Substitutions in a minibinder against a MarR-type protein

The target is an HTH marR-type domain-containing protein from Roseobacteraceae.

Target sequence: MPVPTRVTDDGVRVIDINVYAPYFLASINSSLSRGASALYQSEFGVGVTEWRVLSWIATEPGCGAARICDGIAIDKGAVSRAITRLETMGLLSATPAANDPRRKYLTLTEAGFDLHARMMEVALEREIELLDGVDPKDYEAFLRVMRKLRANVKHL

Starting binder sequence: EKSPKEIADEHLAELRKALKKLAEIYTGESKEKQLEKYRKFLYIFLKDAGFSEEEIAEKLKDFFSQ

Predicted starting complex, target first:
Amino acid sequence: MPVPTRVTDDGVRVIDINVYAPYFLASINSSLSRGASALYQSEFGVGVTEWRVLSWIATEPGCGAARICDGIAIDKGAVSRAITRLETMGLLSATPAANDPRRKYLTLTEAGFDLHARMMEVALEREIELLDGVDPKDYEAFLRVMRKLRANVKHL
Amino acid sequence: EKSPKEIADEHLAELRKALKKLAEIYTGESKEKQLEKYRKFLYIFLKDAGFSEEEIAEKLKDFFSQ
């Protein structure tokens, strides 16, 4: 593996951002998140967190908020606010469990499914544009690398 | 002051509307997979509300026959 450093004109060894994997991951994700947030807000009136919550509930109807927090690994406060906003918009229902009123079953309403479907179309179009010019074999290799990095990061 | 069973029945009506939308979006194998996820959730939901196994079976049969 190449060493991700270079030497400046003054002789100082520094990180070379052109070969430093953490920089790529951070900068690409930051740009994707900003673009998605702006687009979803302007088109649908919701942000990326609301999109992630909707998507999780679509995948696992009846789940609770704790399950979502664990699943998308984001701040509990942010998930709670997204659930409240989505419920206020009539996009999801939070029904208390009969045997434990602190436990709530989260399901999408008819409007919630409609919004999820429209947002999924946009998300898939963004995925196609992101991968423009990427050879399918390179994409398969990229995904193998990403899964390995995801496994390795757990012990950093 | 609604009972757990009354609350569950009202929620089923809302879920039926949501499932009609789901059926418009998904087809074939994807639709079947989503319907199975709802069946698993509805079983737990109805059991927690206090319905008997026989009542649950009847409600699920009716819910998915429409």
């Amino acid at each position: 593996m190449p060493v991700p450093t270079r030497v400046t004109d003054d002789g100082v060894r520094v990180i070379d951002i052109n070969v430093y994997a953490p920089y790529f991951l951070a900068s690409i994700n930051s740009s994707l998140s900003r673009g998605a947030s702006a687009l979803y807000q302007s088109e649908f009136g919701v942000g990326v967190t609301e999109w992630r919550v909707l998507s999780w509930i679509a995948t696992e109807p009846g789940c609770g908020a704790a399950r979502i927090c664990d699943g998308i690994a984001i701040d509990k406060g942010a998930v709670s606010r997204a659930i409240t906003r989505l419920e206020t918009m009539g996009l999801l229902s939070a029904t208390p469990a009969a045997n434990d009123p602190r436990r709530k079953y989260l399901t999408l309403t008819e409007a919630g499914f409609d919004l999820h479907a429209r947002m999924m179309e946009v998300a898939l179009e963004r995925e196609i544009e992101l991968l423009d010019g990427v050879d399918p074999k390179d994409y398969e290799a990229f995904l193998r690398v990403m899964r390995k990095l995801r496994a390795n990061v757990k012990h950093l | 002051e609604k009972s757990p069973k009354e609350i569950a029945d009202e929620h089923l009506a809302e879920l039926r509307k949501a499932l009609k939308k789901l059926a418009e979006i998904y087809t074939g194998e994807s639709k079947e997979k989503q319907l199975e996820k709802y069946r698993k959730f509805l079983y737990i939901f109805l059991k927690d509300a206090g319905f008997s196994e026989e009542e649950i079976a009847e409600k699920l049969k009716d819910f998915f026959s429409q």

All structures and binding effects described here are computed rather than measured, and only experiments could confirm them.

Trial 1 makes the binder substitution L22M, which scores above the starting design. In the binder's first helix, Leu22 rests against the target's Phe113, and Met22 does the same, while the binder's Lys17 loses contact with the target's Glu110. The flexible, unbranched methionine may fit the aromatic ring more comfortably, though the contacts alone do not explain the gain. L22M is carried forward in the running best.

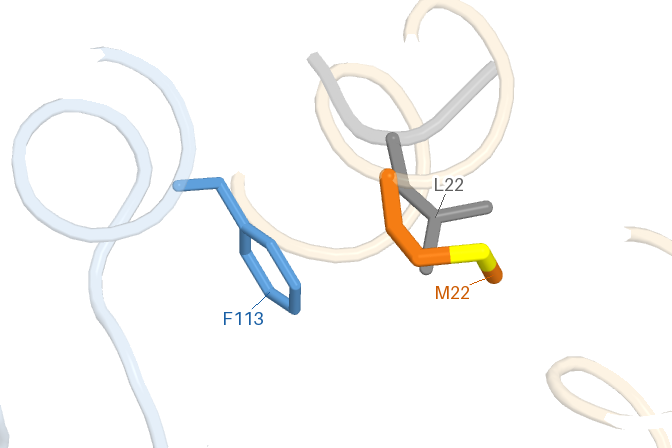
L22M beside the target's Phe113, with the old side chain in gray, the new one in orange and the target residue in blue. Here and below, any dashes link polar atoms that lie close in one sampled model; the discussion ignores those that don't recur across predictions.

Trial 2 combines I7P and E14A, for a predicted loss against the running best. Position 7 has no stable target contact before or after, and Ala14 gives up the glutamate's glancing contact with the target's Ser93. Proline may disturb the first helix, but the two effects cannot be separated.

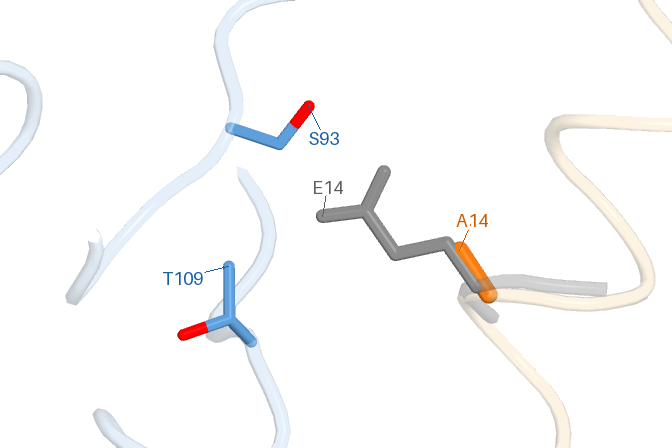
E14A near the target's Ser93 and Thr109.

In trial 3, A18L with I25L scores far below the running best. The binder's Ala18 nestles against the target's Thr109 and Phe113, whereas Leu18 meets Leu108 and Thr109. The binder's Ile25 lies against the target's Phe113 and Ala117, whereas Leu25 only grazes Phe113. Salt bridges appear elsewhere, but the binder's Leu15 leaves the target's Thr107. Added charge pairs seem unable to repay the poorer packing.

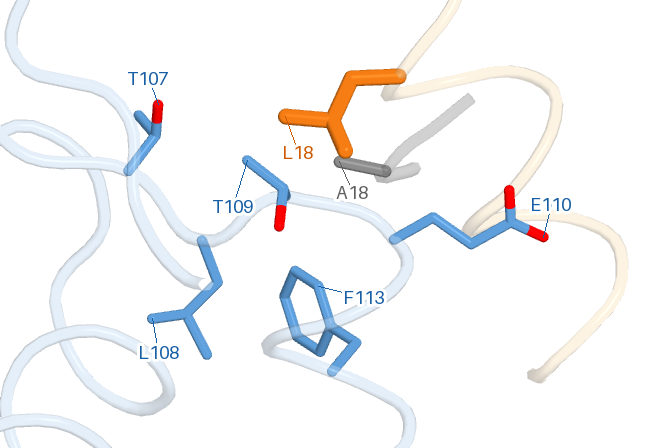
A18L among the target's Thr107, Leu108, Thr109, Glu110 and Phe113.

Trial 4, Y26W with Y38L, is predicted to weaken binding greatly. In the running best, Tyr26 sits in a loop and brushes the target's Ala58 and His116, while Tyr38 reaches from the second helix to the target's Pro61 and Phe113. The variant cannot be placed reliably on the target, so its contacts are unknown and neither substitution can be singled out.

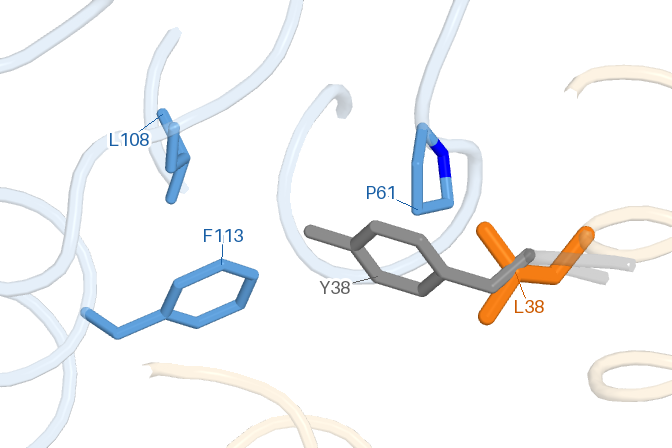
Y38L with the target's Pro61, Leu108 and Phe113.

Trial 5 pairs A18V with F45M and is inferior by the score. Val18 keeps the alanine's partners, but the binder's Tyr38 loses the target's Phe113. In the second helix, Phe45 covers the target's strand residues Thr95 and Tyr105, while Met45 finds no lasting contact. Removal of the flat ring, crowding by valine, or both could be responsible.

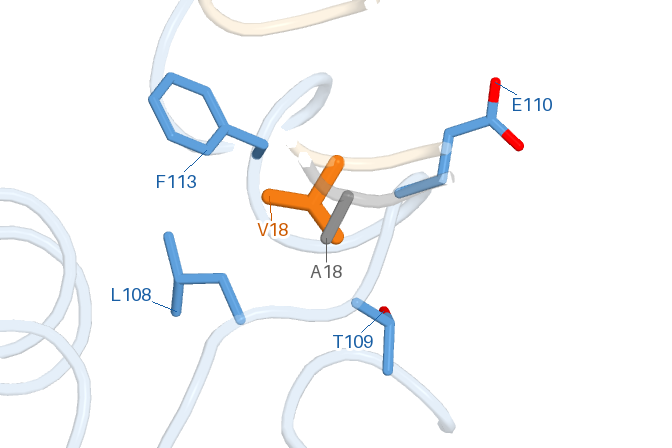
A18V among the target's Leu108, Thr109, Glu110 and Phe113.

Trial 6 introduces H11Y and scores about level with the running best. His11, in the first helix, leans on the target's Thr95; Tyr11 instead touches and hydrogen-bonds to the target's Thr107. Exchanging one threonine for another appears to be an even trade, and the substitution is not kept.

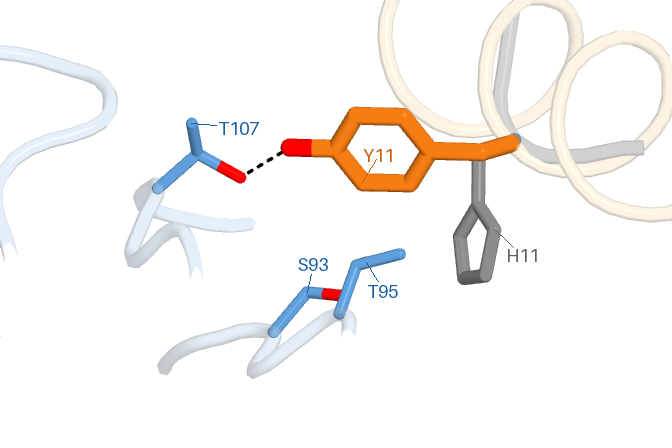
H11Y near the target's Ser93, Thr95 and Thr107.

Trial 7 makes Q34M and Y38V, a predicted loss. In the second helix, Met34 settles against the target's Ala58, Thr59 and Pro61, which Gln34 only skims. Val38, however, retains the target's Pro61 without reaching Phe113, and the binder's Lys37 slips off that proline. The new packing may be worth less than a tyrosine that spans two target residues.

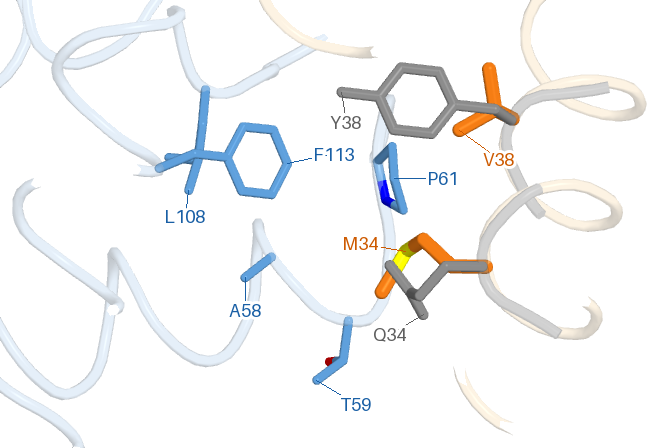
Q34M and Y38V with the target's Ala58, Thr59, Pro61 and Phe113.

In trial 8, K21R with M22F scores below the running best. In the first helix, Arg21 preserves the lysine's contact with the target's Glu110 and its salt bridge to Asp114, but no longer lies along Phe113. The binder's Phe22 still meets that ring, as Met22 does. Polar contacts form elsewhere, so the cost may come from a poorer fit around the target's Phe113.

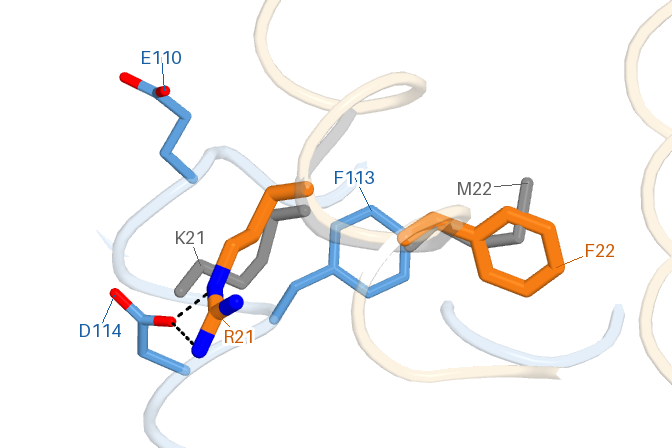
K21R and M22F beside the target's Glu110, Phe113 and Asp114.

Trial 9, K37R with F41S, is predicted to weaken binding. Arg37 keeps the lysine's hydrogen bond to the backbone of the target's Thr59 and its contact with Pro61. One helical turn away, Phe41 fits among the target's Pro61, Gly62, Tyr105 and Thr107, whereas Ser41 offers only a hydrogen bond to the proline's backbone. Vacating this niche is the likelier cause, although the trial does not isolate it.

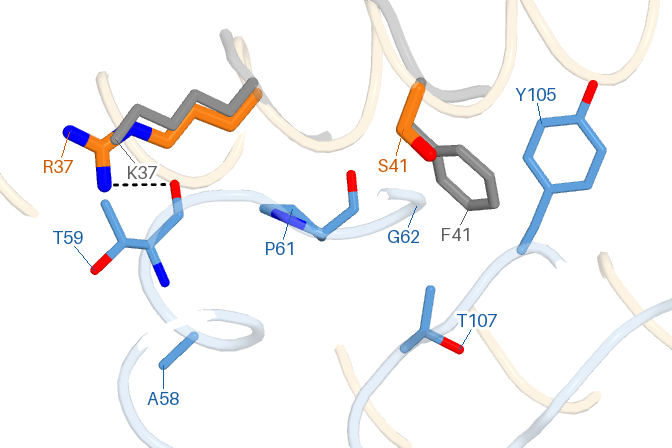
F41S and K37R with the target's Thr59, Pro61, Gly62, Tyr105 and Thr107.

Trial 10 tests E14Y alone, and it is inferior by the score. The binder's Glu14 lightly touches the target's Ser93, and the larger Tyr14 finds no consistent partner. So small a change in contacts does not readily explain the result.

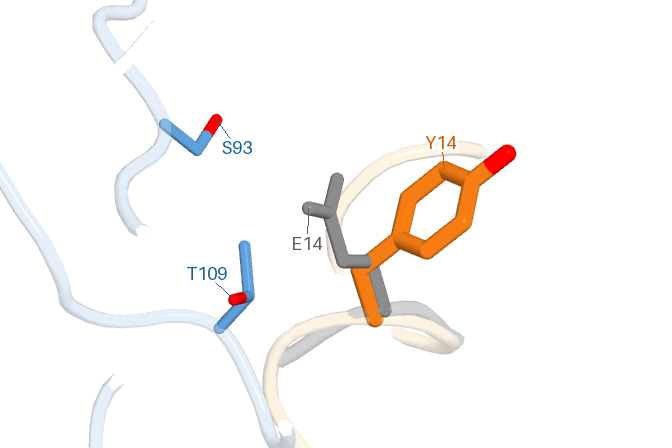
E14Y near the target's Ser93 and Thr109.

Trial 11 brings F45N and A49S, with a predicted loss. Asn45 merely brushes the target's Tyr105, where the phenylalanine covers both Thr95 and Tyr105. Ser49, like the alanine, hardly reaches the target's Ala98. The binder's His11 gains a hydrogen bond to the target's Thr107, apparently too little to replace the aromatic packing.

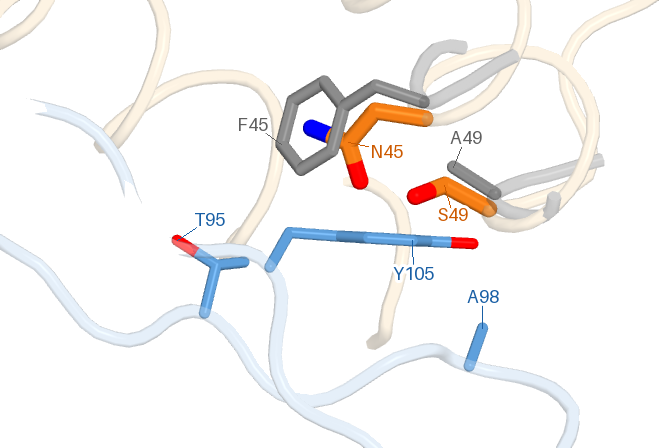
F45N and A49S with the target's Thr95, Ala98 and Tyr105.

In trial 12, I25P with A49V scores below the running best. Pro25 loses the isoleucine's hold on the target's Phe113 and Ala117, and may also distort the end of the first helix. Val49 remains at the edge of the target's Ala98, which the binder's Pro4 no longer contacts. Either substitution could contribute.

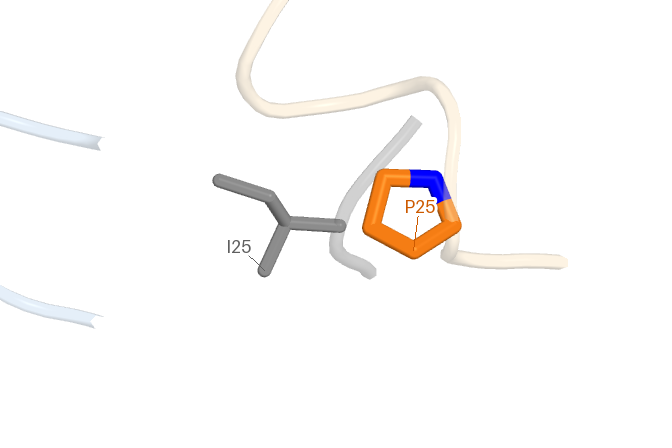
I25P, with the old binder laid onto the new pose and no target residue close enough to draw.

Trial 13 joins Y26H and F41K and gives a large predicted loss. No dependable arrangement of the complex emerges, so the new contacts cannot be read. A charged lysine plausibly suits the niche of the binder's Phe41 poorly, but replacing its loop residue Tyr26 may matter too.

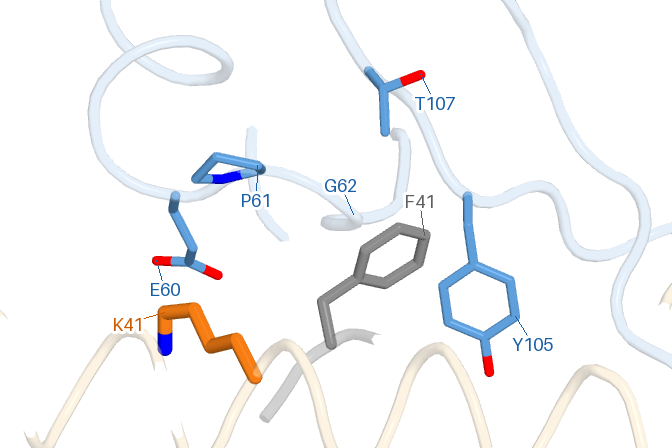
F41K with the target's Glu60, Pro61, Gly62, Tyr105 and Thr107.

Trial 14, I7L, leaves the score essentially unchanged. Neither side chain makes a persistent target contact, which fits a neutral exchange of similar hydrophobic residues. The running best keeps Ile7.

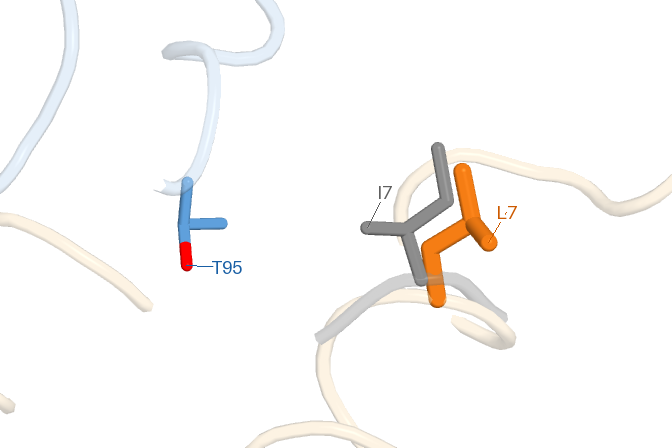
I7L near the target's Thr95.

Trial 15 makes F41I alone and scores far below the running best. Ile41 still meets the target's loop residues Pro61 and Gly62, but loses the strand residues Tyr105 and Thr107. Here the effect belongs to a single position. Hydrophobicity seems insufficient without the ring's breadth and reach from loop to strand.

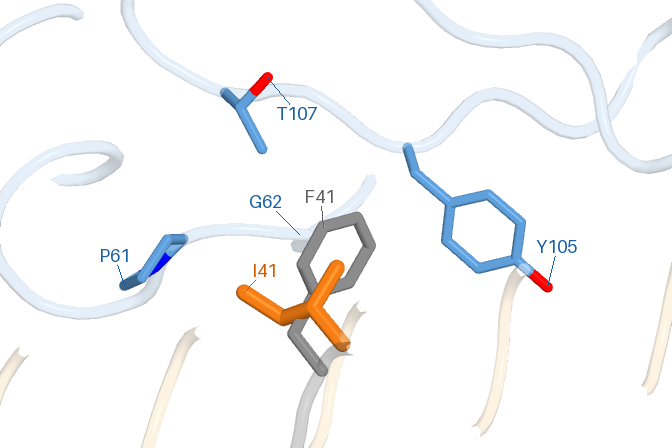
F41I among the target's Pro61, Gly62, Tyr105 and Thr107.

In trial 16, H11Q is predicted to leave binding about the same. Gln11 replaces the histidine's packing against the target's Thr95 with a hydrogen bond to it, apparently of similar worth. The running best still carries only L22M.

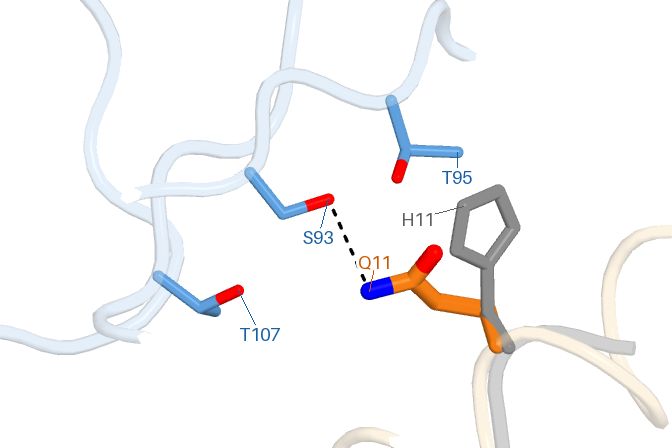
H11Q near the target's Ser93, Thr95 and Thr107.

Trial 17 combines H11Y with F45Y and is superior by the score. Tyr11 hydrogen-bonds to the target's Thr107 while now retaining contact with Thr95. Tyr45 preserves the phenylalanine's packing against the target's Thr95 and Tyr105. Since H11Y alone is neutral, the gain seems to need F45Y, either for itself or in cooperation with Tyr11. Tyrosine plausibly suits these strands by offering both a ring and a hydroxyl to a partly polar surface. Both substitutions are carried forward.

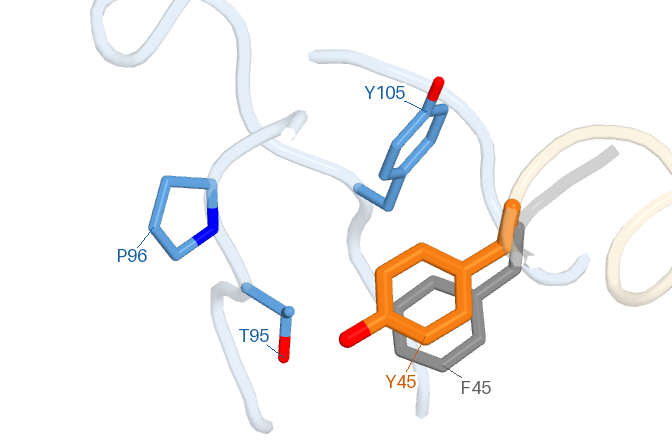
F45Y beside the target's Thr95, Pro96 and Tyr105.

Trial 18, D9E with F63L, is predicted to strengthen binding over the new running best. Neither position 9 in the first helix nor position 63 in the third holds a target contact before or after. Elsewhere, the binder's Ile7 reaches the target's Pro96, and the target's Thr107 gains the binder's Tyr38 while losing its Leu15. A shift in how the helices sit is possible, but the contacts give no direct explanation. Both substitutions are kept.

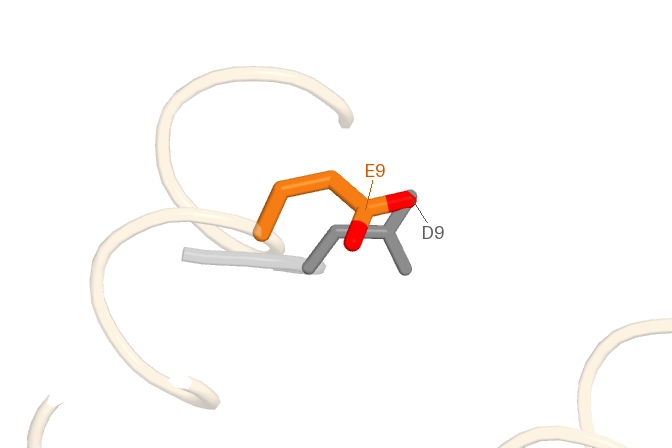
D9E, with no target residue close enough to draw.

The best design overall carries D9E, H11Y, L22M, F45Y and F63L. It scores far above the start, and its interface is predicted with confidence.

Final binder sequence: EKSPKEIAEEYLAELRKALKKMAEIYTGESKEKQLEKYRKFLYIYLKDAGFSEEEIAEKLKDLFSQ

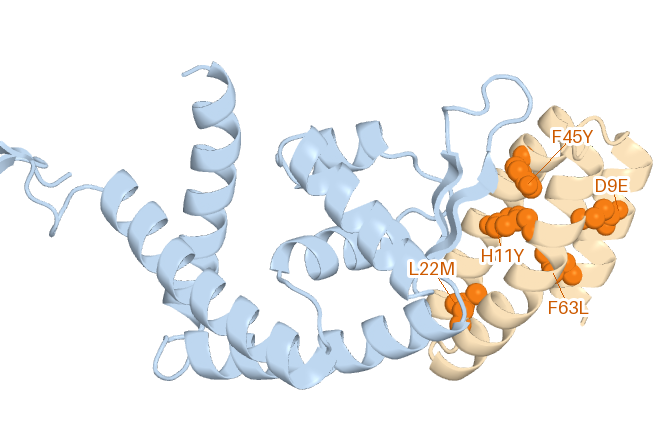
The final complex, with the target in pale blue, the binder in pale orange and the side chains that differ from the start as orange spheres.

The predictions favor a binder that closely surrounds the target's Phe113, using a small alanine at position 18, methionine at 22, isoleucine at 25 and tyrosine at 38. The binder's Lys21 serves twice, lying along that ring and forming a salt bridge with the target's Asp114.

Along the target's strands, they favor aromatic side chains: the binder's Phe41 reaching from the target's Gly62 to Tyr105 and Thr107, and its Tyr11 and Tyr45 together against the target's Thr95. In the final model these tyrosines hydrogen-bond to the target's Thr107 and Thr95, respectively. The binder's polar Gln34 and Lys37 bond to the target's backbone at Ala58 and Thr59, and the binder's Asp48 bonds to the target's Tyr105.

The clearest change to avoid is loss of the ring at binder position 41, and tyrosine at 14 is also disfavored. With less certainty, because they come from paired substitutions, the predictions argue against nonaromatic residues at 38 or 45, extra bulk at 18, replacement of Tyr26, and proline in the first helix. Across these trials, added polar contacts do not make up for lost packing around the aromatic rings.